# Designing a minibinder for a phosphotyrosine phosphatase domain

The target is a eukaryotic protein containing a phosphotyrosine protein phosphatase I domain, and the sequence here may cover only one domain.

Target: MSIREISVLFICLGNICRSPMAEAAFVNLINNKNLESRFKVDSAGLIGYHAGESPDERTVRTCLKHDVPVKHTARKIVKQDFLDFDYILCMDNSNLRELMKMQSKVKGPKAIVKLFGEYDPLGVKIIEDPYYGGMDDFEKNFQQVTRCSEAFLQSLELA

The starting binder has 64 residues and meets it with two helices: MTEPLRRAVERIVALKEQSLRDAAEYLEGSSPGQKARVFAEIDRAFERHLVKAVEDDEERRRAQ

Co-folded model of the target and the binder:
């Protein structure tokens, strides 16, 4: 048996609200299960307009309320990511459409591209953009990415 | 303007130009409302980047 690192990239549009929250929630989960050495986890945005920024304060506050630390510097997804990551998990159908378009231009990609919400046991496929919403929208996102993280982790065969 | 500030502004402008191109492609077929929201967000982000670049430069100059 060989131990294989599983690489996971979370994607949203700007990489300051949804995808850093998803990254933080998943990292917290795998740390609590002592699985951190089995994973490489990152997040990125489809458009680079926030590159170099820290996550949105509302994302950080929401995660902190649940004792989940957030540390990330926003970046844009690149073609190499489709070769480097096993899973690229995005938030909504617009994200998915763009990712599939980008992947189609990559030779021999290894990444499995899916909506993260496909894993939501409540059947809510879309993780809505909270940017123009309130803290309740960020809390809804947090609860959803937590559920999705748990279901995603369970779906993996860790040998 | 200082040389570090000039370089930072050049990077910010280049990032804005690329972001506008990427957004135009991403938003093809999107509603006028969604387009307006994303382009406004891009403008606000680059305004913040410029303000921060100026603040960082002032901080460097005070430390000298």
């Amino acid at each position: 048996m060989s131990i294989r690192e599983i690489s996971v990239l979370f994607i949203c549009l700007g990489n300051i609200c949804r995808s850093p929250m998803a990254e933080a929630a998943f990292v917290n989960l795998i740390n609590n299960k002592n699985l951190e050495s089995r994973f490489k986890v990152d997040s990125a945005g489809l458009i680079g307009y926030h590159a170099g920024e820290s996550p949105d304060e509302r994302t950080v506050r929401t995660c902190l309320k649940h004792d989940v630390p957030v540390k990330h510097t926003a970046r844009k997804i690149v073609k190499q990511d489709f070769l480097d990551f096993d899973y690229i998990l995005c938030m909504d159908n617009s994200n998915l459409r763009e990712l599939m378009k980008m992947q189609s231009k990559v030779k021999g990609p290894k990444a499995i591209v899916k909506l993260f919400g496909e894993y939501d046991p409540l059947g809510v496929k879309i993780i809505e953009d909270p940017y123009y919403g309130g803290m309740d929208d960020f809390e809804k996102n947090f609860q959803q990415v937590t559920r999705c993280s748990e279901a995603f982790l369970q779906s993996l065969e860790l040998a | 303007m200082t040389e570090p500030l000039r370089r930072a502004v050049e990077r910010i402008v280049a990032l804005k130009e690329q972001s506008l191109r990427d957004a135009a492609e991403y938003l093809e077929g999107s509603s006028p409302g969604q387009k307006a929201r994303v382009f406004a967000e891009i403008d606000r982000a680059f305004e913040r980047h410029l303000v921060k670049a100026v603040e960082d430069d002032e901080e460097r100059r005070r430390a000298q």

The target's site is mostly loops, including Leu13, the stretch from Leu46 to Glu53, Lys76, Tyr131 and Tyr132. Helical residues from Ser94 to Lys101 also contribute. All structures and binding effects described here are computed rather than measured.

Each variant makes changes to the template, the best design so far. Changes always refer to binder positions.

## 1. Y26L, E41D, H49Y

Binder Tyr26 nestles among target Leu13, Leu46, Ile47, Ser94 and Glu98 and hydrogen-bonds to Asn95. Glu41 hydrogen-bonds to target Tyr49 and His50, and His49 to target Glu53.

The variant ranks far lower and has no reliable bound structure. Leucine lacks tyrosine's ring and hydroxyl, and aspartate is shorter than glutamate, so lost reach is a plausible cause.

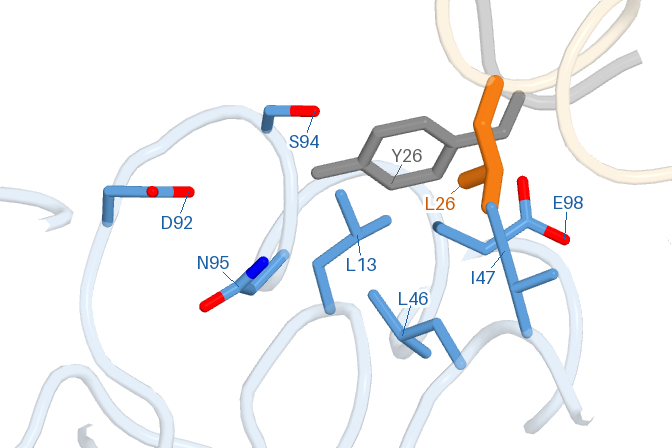
Y26L near target Leu13, Ile47 and Asn95, with the old side chain gray, the new one orange and target residues blue. Throughout, dashed lines are the polar contacts of just the one model drawn; the text counts only contacts that most of the models share.

## 2. S19I, E25W, A45F

Binder Ser19 and Ala45 rest against target Tyr49, with the serine hydrogen-bonding to its backbone. Glu25 forms a salt bridge with target Lys101 but lies near the like-charged Glu98.

Computed binding drops sharply, and the binder's placement becomes uncertain. Larger side chains may crowd target Tyr49, and tryptophan cannot keep the salt bridge.

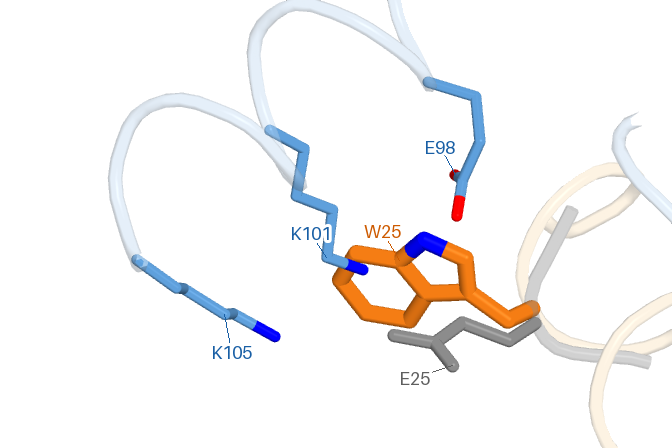
E25W laid onto the template's pose, near target Glu98, Lys101 and Lys105.

## 3. D22V, R44L, H49Y

Binder Asp22 touches target Ile47 and pairs with Lys76. Arg44 grazes target Tyr131 and Tyr132, while His49 hydrogen-bonds to target Glu53.

This is a much poorer predicted binder, with no trustworthy pose. Losing the charge pair may matter, as may H49Y, which it shares with variant 1.

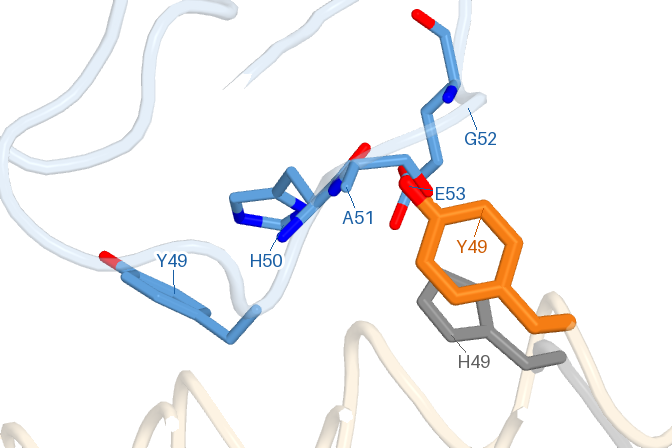
H49Y laid onto the template's pose, near target His50 and Glu53.

## 4. L15Y, S19D, D22K

Along the binder's first helix, Leu15, Ser19 and Asp22 meet target Gly48, Tyr49 and Lys76, respectively.

The changes are predicted to destabilize the complex severely. No dependable geometry emerges, but lysine at 22 would probably turn attraction to target Lys76 into repulsion.

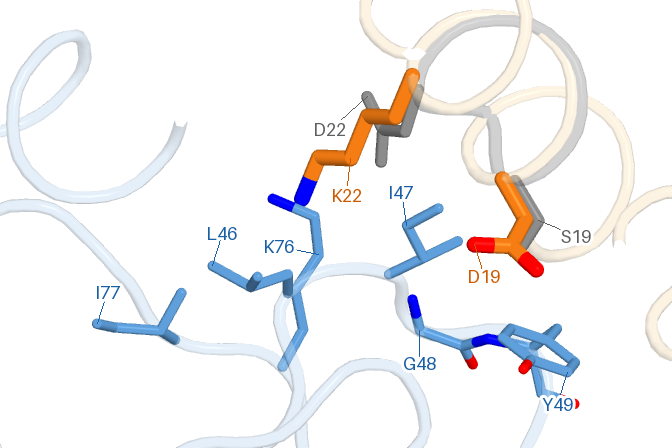
S19D and D22K laid onto the template's pose, near target Ile47, Tyr49 and Lys76.

## 5. Y26M, R37L, H49K

Binder Tyr26 fills the pocket beside target Ile47, and His49 meets target Glu53. Arg37 lies against target Tyr132 and hydrogen-bonds to it through its own backbone.

The variant scores far below the template and cannot be placed reliably. Flexible methionine may substitute poorly for a rigid, hydrogen-bonding ring, though any of the changes could contribute.

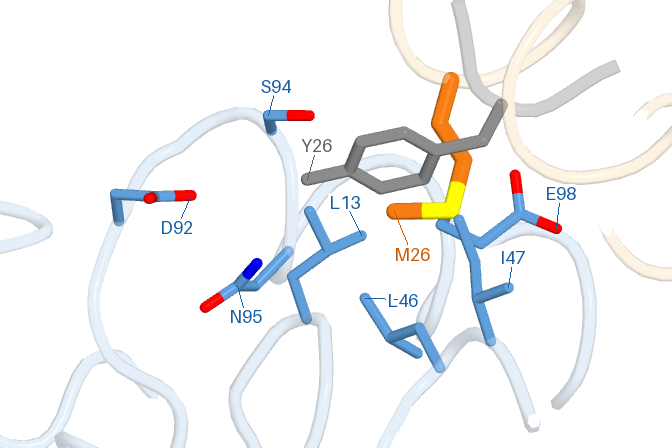
Y26M beside target Leu13, Leu46, Ile47 and Asn95.

## 6. L15Q, S30W, F39Y

Binder Leu15 leans on target Gly48. Ser30, in the binder's loop, and Phe39, in its second helix, make no lasting target contact.

Computed binding goes up, and this variant becomes the template. Gln15 hydrogen-bonds to the backbone of target Gly48, Trp30 brushes target Ser94, and Tyr39 stays off the interface. Glycine leaves its backbone accessible, which may suit an amide, although the gain belongs to the changes jointly.

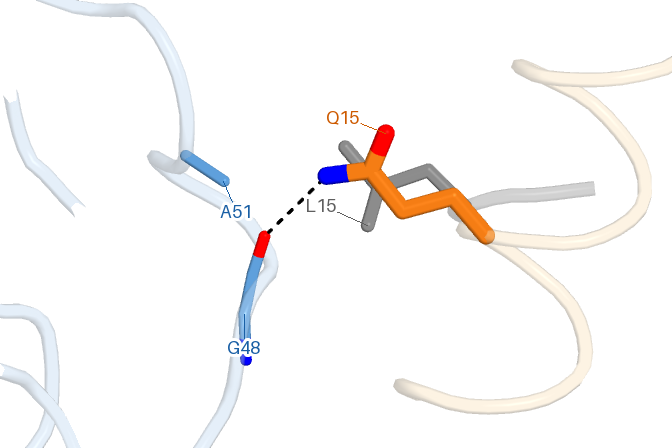
L15Q beside target Gly48 and Ala51.

## 7. E25W, Y26F, E41Q

Binder Glu25 pairs with target Lys101, and Tyr26 now hydrogen-bonds to both backbone and side chain of target Asn95. Glu41 hydrogen-bonds to target Tyr49 and touches Tyr131.

The result ranks far lower. Phe26 keeps the packing and Gln41 keeps its hydrogen bond, but the bonds to target Asn95 vanish and Trp25 only skims the surface. The missing hydroxyl and salt bridge are the likeliest causes.

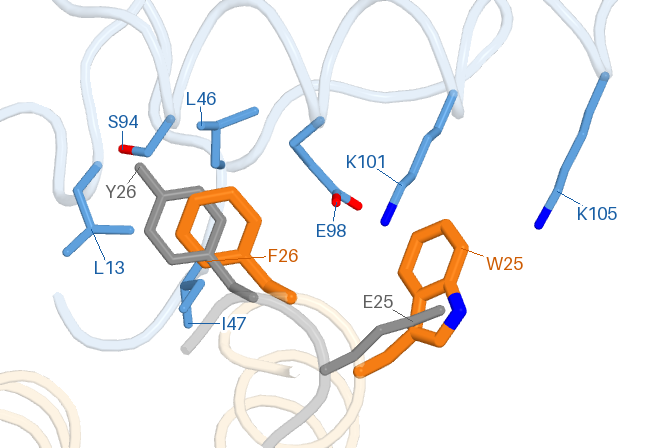
Y26F and E25W near target Ile47, Glu98 and Lys101.

## 8. V38I, D43N, E59R

In this template, binder Val38, Asp43 and Glu59 have no consistent target partners.

Computed binding is essentially unchanged, so the template stays. Ile38 just reaches target Leu13, apparently adding little, and the others remain out of contact.

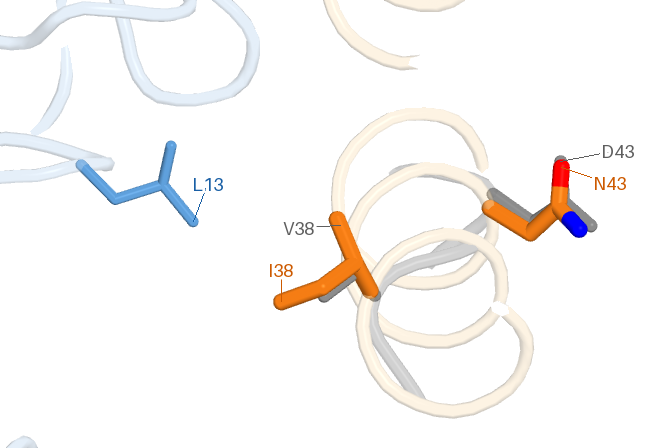
V38I and D43N, shown with target Leu13.

## 9. Q15E, E41R, A45L

Binder Gln15 hydrogen-bonds to target Gly48, while Glu41 and Ala45 both contact target Tyr49.

A much poorer predicted binder results, without a well-defined pose. Reversing the charge at 41 and enlarging both 41 and 45 may disrupt the fit around that tyrosine.

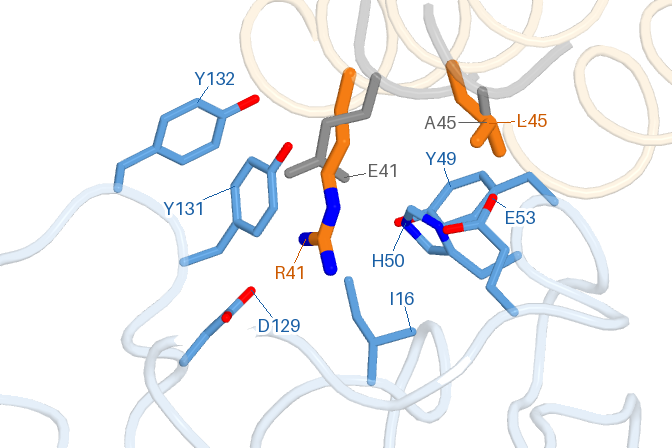
E41R and A45L near target Tyr49, His50 and Tyr131.

## 10. Y26K, I42L, A45G

Binder Tyr26 occupies its pocket, and Ile42 and Ala45 press against target Tyr49.

This variant scores far below the template, and its position is unresolved. Lysine would bring charge into a partly hydrophobic pocket, while glycine may loosen the helix.

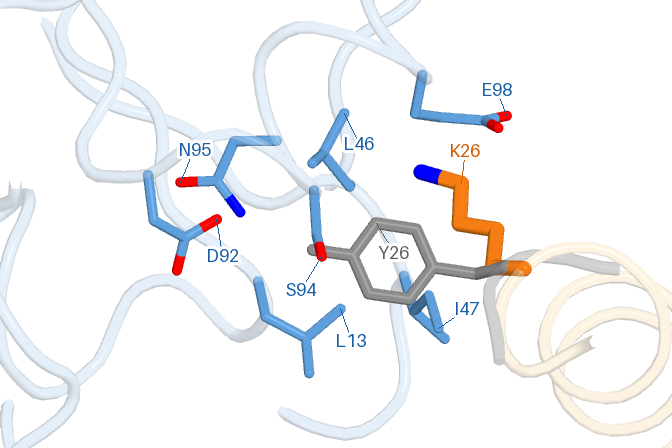
Y26K laid onto the template's pose, near target Leu13, Leu46 and Ile47.

## 11. S19T, E41Q, R48G

Binder Ser19 and Glu41 contact target Tyr49, and Arg48 forms a salt bridge with target Glu53.

Computed binding goes down. Thr19 and Gln41 retain their contacts, but the salt bridge disappears, as do Gln15's bond to target Gly48 and Asp22's packing against target Ile47. New contacts, including one from Tyr26's backbone to target Arg97, apparently do not compensate.

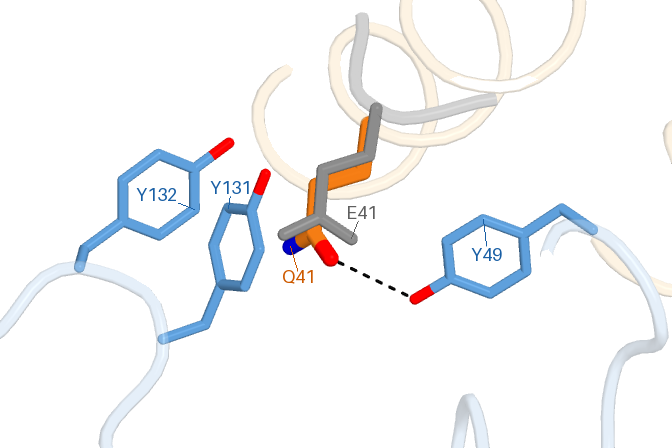
E41Q among target Tyr49, Tyr131 and Tyr132.

## 12. K16H, V51R, E59R

Lys16, in the binder's first helix, and Val51 and Glu59, in its second, have no persistent contact with the target.

The variant ranks higher and becomes the template. The new residues do not engage the target either, and binder Glu41 and Phe46 lose packing against target Tyr49. The contacts do not explain this gain.

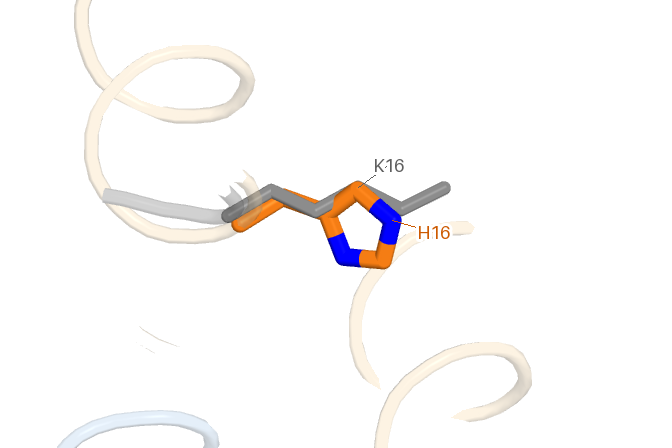
K16H, with no target residue close enough to draw.

## 13. R37Y, E41D, I42Y

Binder Arg37 lies along target Tyr132, Glu41 now hydrogen-bonds to target Tyr49 and Tyr132, and Ile42 touches target Tyr49.

These changes are predicted to destabilize the complex greatly, leaving no credible pose. Extra rings may crowd the target's tyrosines, and aspartate may fall short of its partners.

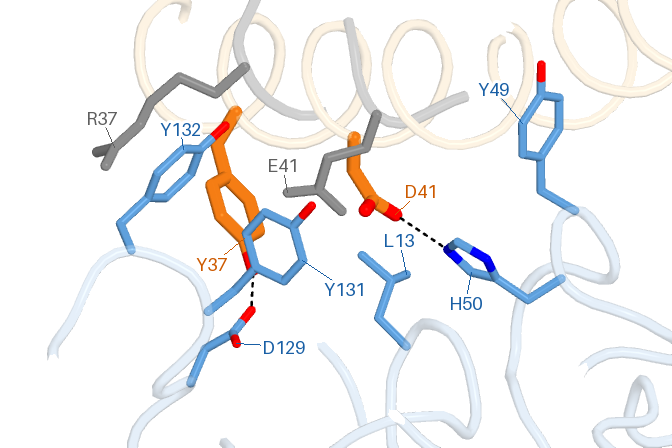
E41D and R37Y near target Tyr49, Tyr131 and Tyr132.

## 14. H16K, R21A, W30S

Binder His16 and Arg21 lack steady target partners, while Trp30 lightly touches target Ser94 and Arg97.

The variant scores below the template. Ser30 makes no lasting contact, and Tyr26 loses its bond to the backbone of target Asn95. Reverting 16 and 30 may undo part of the earlier gains, but R21A confounds that reading.

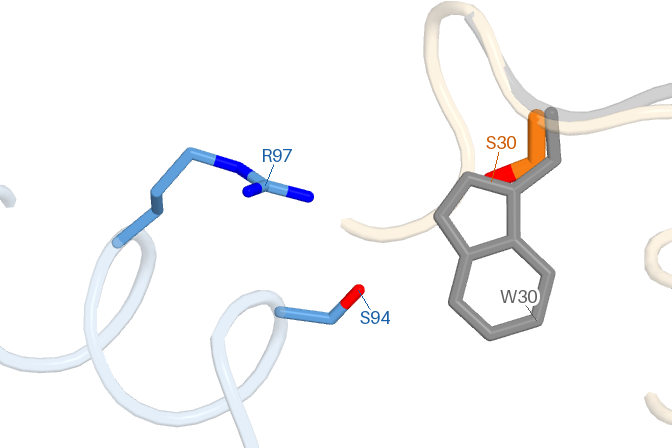
W30S near target Ser94 and Arg97.

## 15. Q15M, D22Y, A23Y

Binder Gln15 hydrogen-bonds to target Gly48, Asp22 pairs with target Lys76, and Ala23 grazes target Ile47.

Computed binding falls steeply, and the bound arrangement is uncertain. Lost polar links and crowding near target Ile47 are both plausible causes.

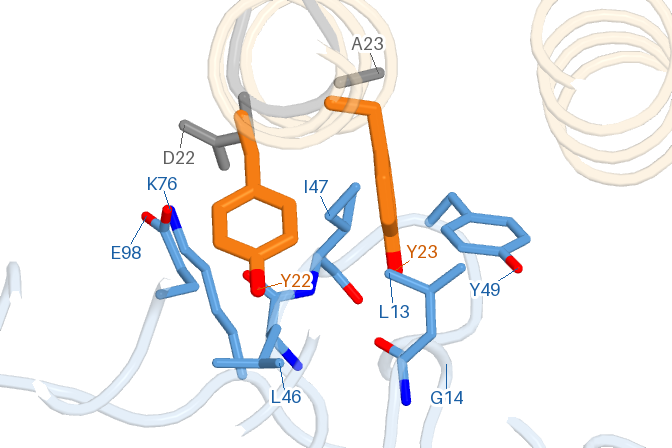
D22Y and A23Y laid onto the template's pose, near target Ile47 and Lys76.

## 16. E25M, Y26F, R37Q

Binder Glu25, Tyr26 and Arg37 make polar contacts with target Lys101, Asn95 and Tyr132, respectively.

This is a poorer predicted binder. Gln37 preserves arginine's contacts, but Met25 forms no salt bridge, and Phe26 loses target Asn95, Leu13 and Ser94. As in variant 7, suspicion falls on 25 and 26, whose effects cannot be separated.

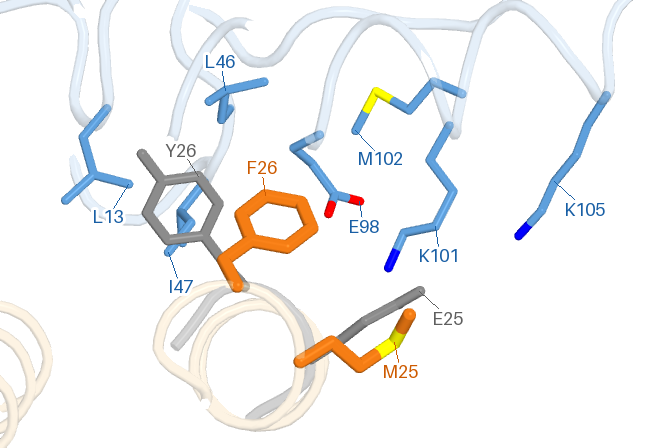
Y26F and E25M near target Ile47, Glu98 and Lys101.

## What this target wants

The best design is variant 12, which carries L15Q, K16H, S30W, F39Y, V51R and E59R and ranks far higher than the start.

Final design: MTEPLRRAVERIVAQHEQSLRDAAEYLEGWSPGQKARVYAEIDRAFERHLRKAVEDDERRRRAQ

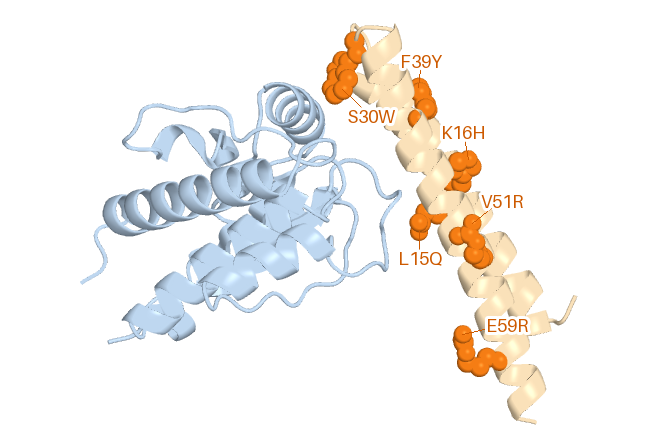
The final complex, with the target pale blue, the binder pale orange and side chains that differ from the start as orange spheres.

Because the changes come in groups, preferences at single positions are inferences. On the binder's first helix, the predictions favor tyrosine at 26, with its ring against target Leu13, Leu46 and Ile47 and hydrogen bonds to Asn95. They also favor acids at 22 and 25, facing target Lys76 and Lys101, and an amide at 15 for the backbone of target Gly48.

Around target Tyr49, they favor small binder residues at 19 and 45, isoleucine at 42 and glutamate's reach at 41. Binder Arg37 and Arg44 engage target Tyr132, while Arg48 and His49 hold target Glu53.

The predictions argue against removing Tyr26's ring or hydroxyl, breaking the salt bridges, or adding bulk around the target's tyrosines. The predicted gains come from keeping this core and changing residues at its rim and beyond.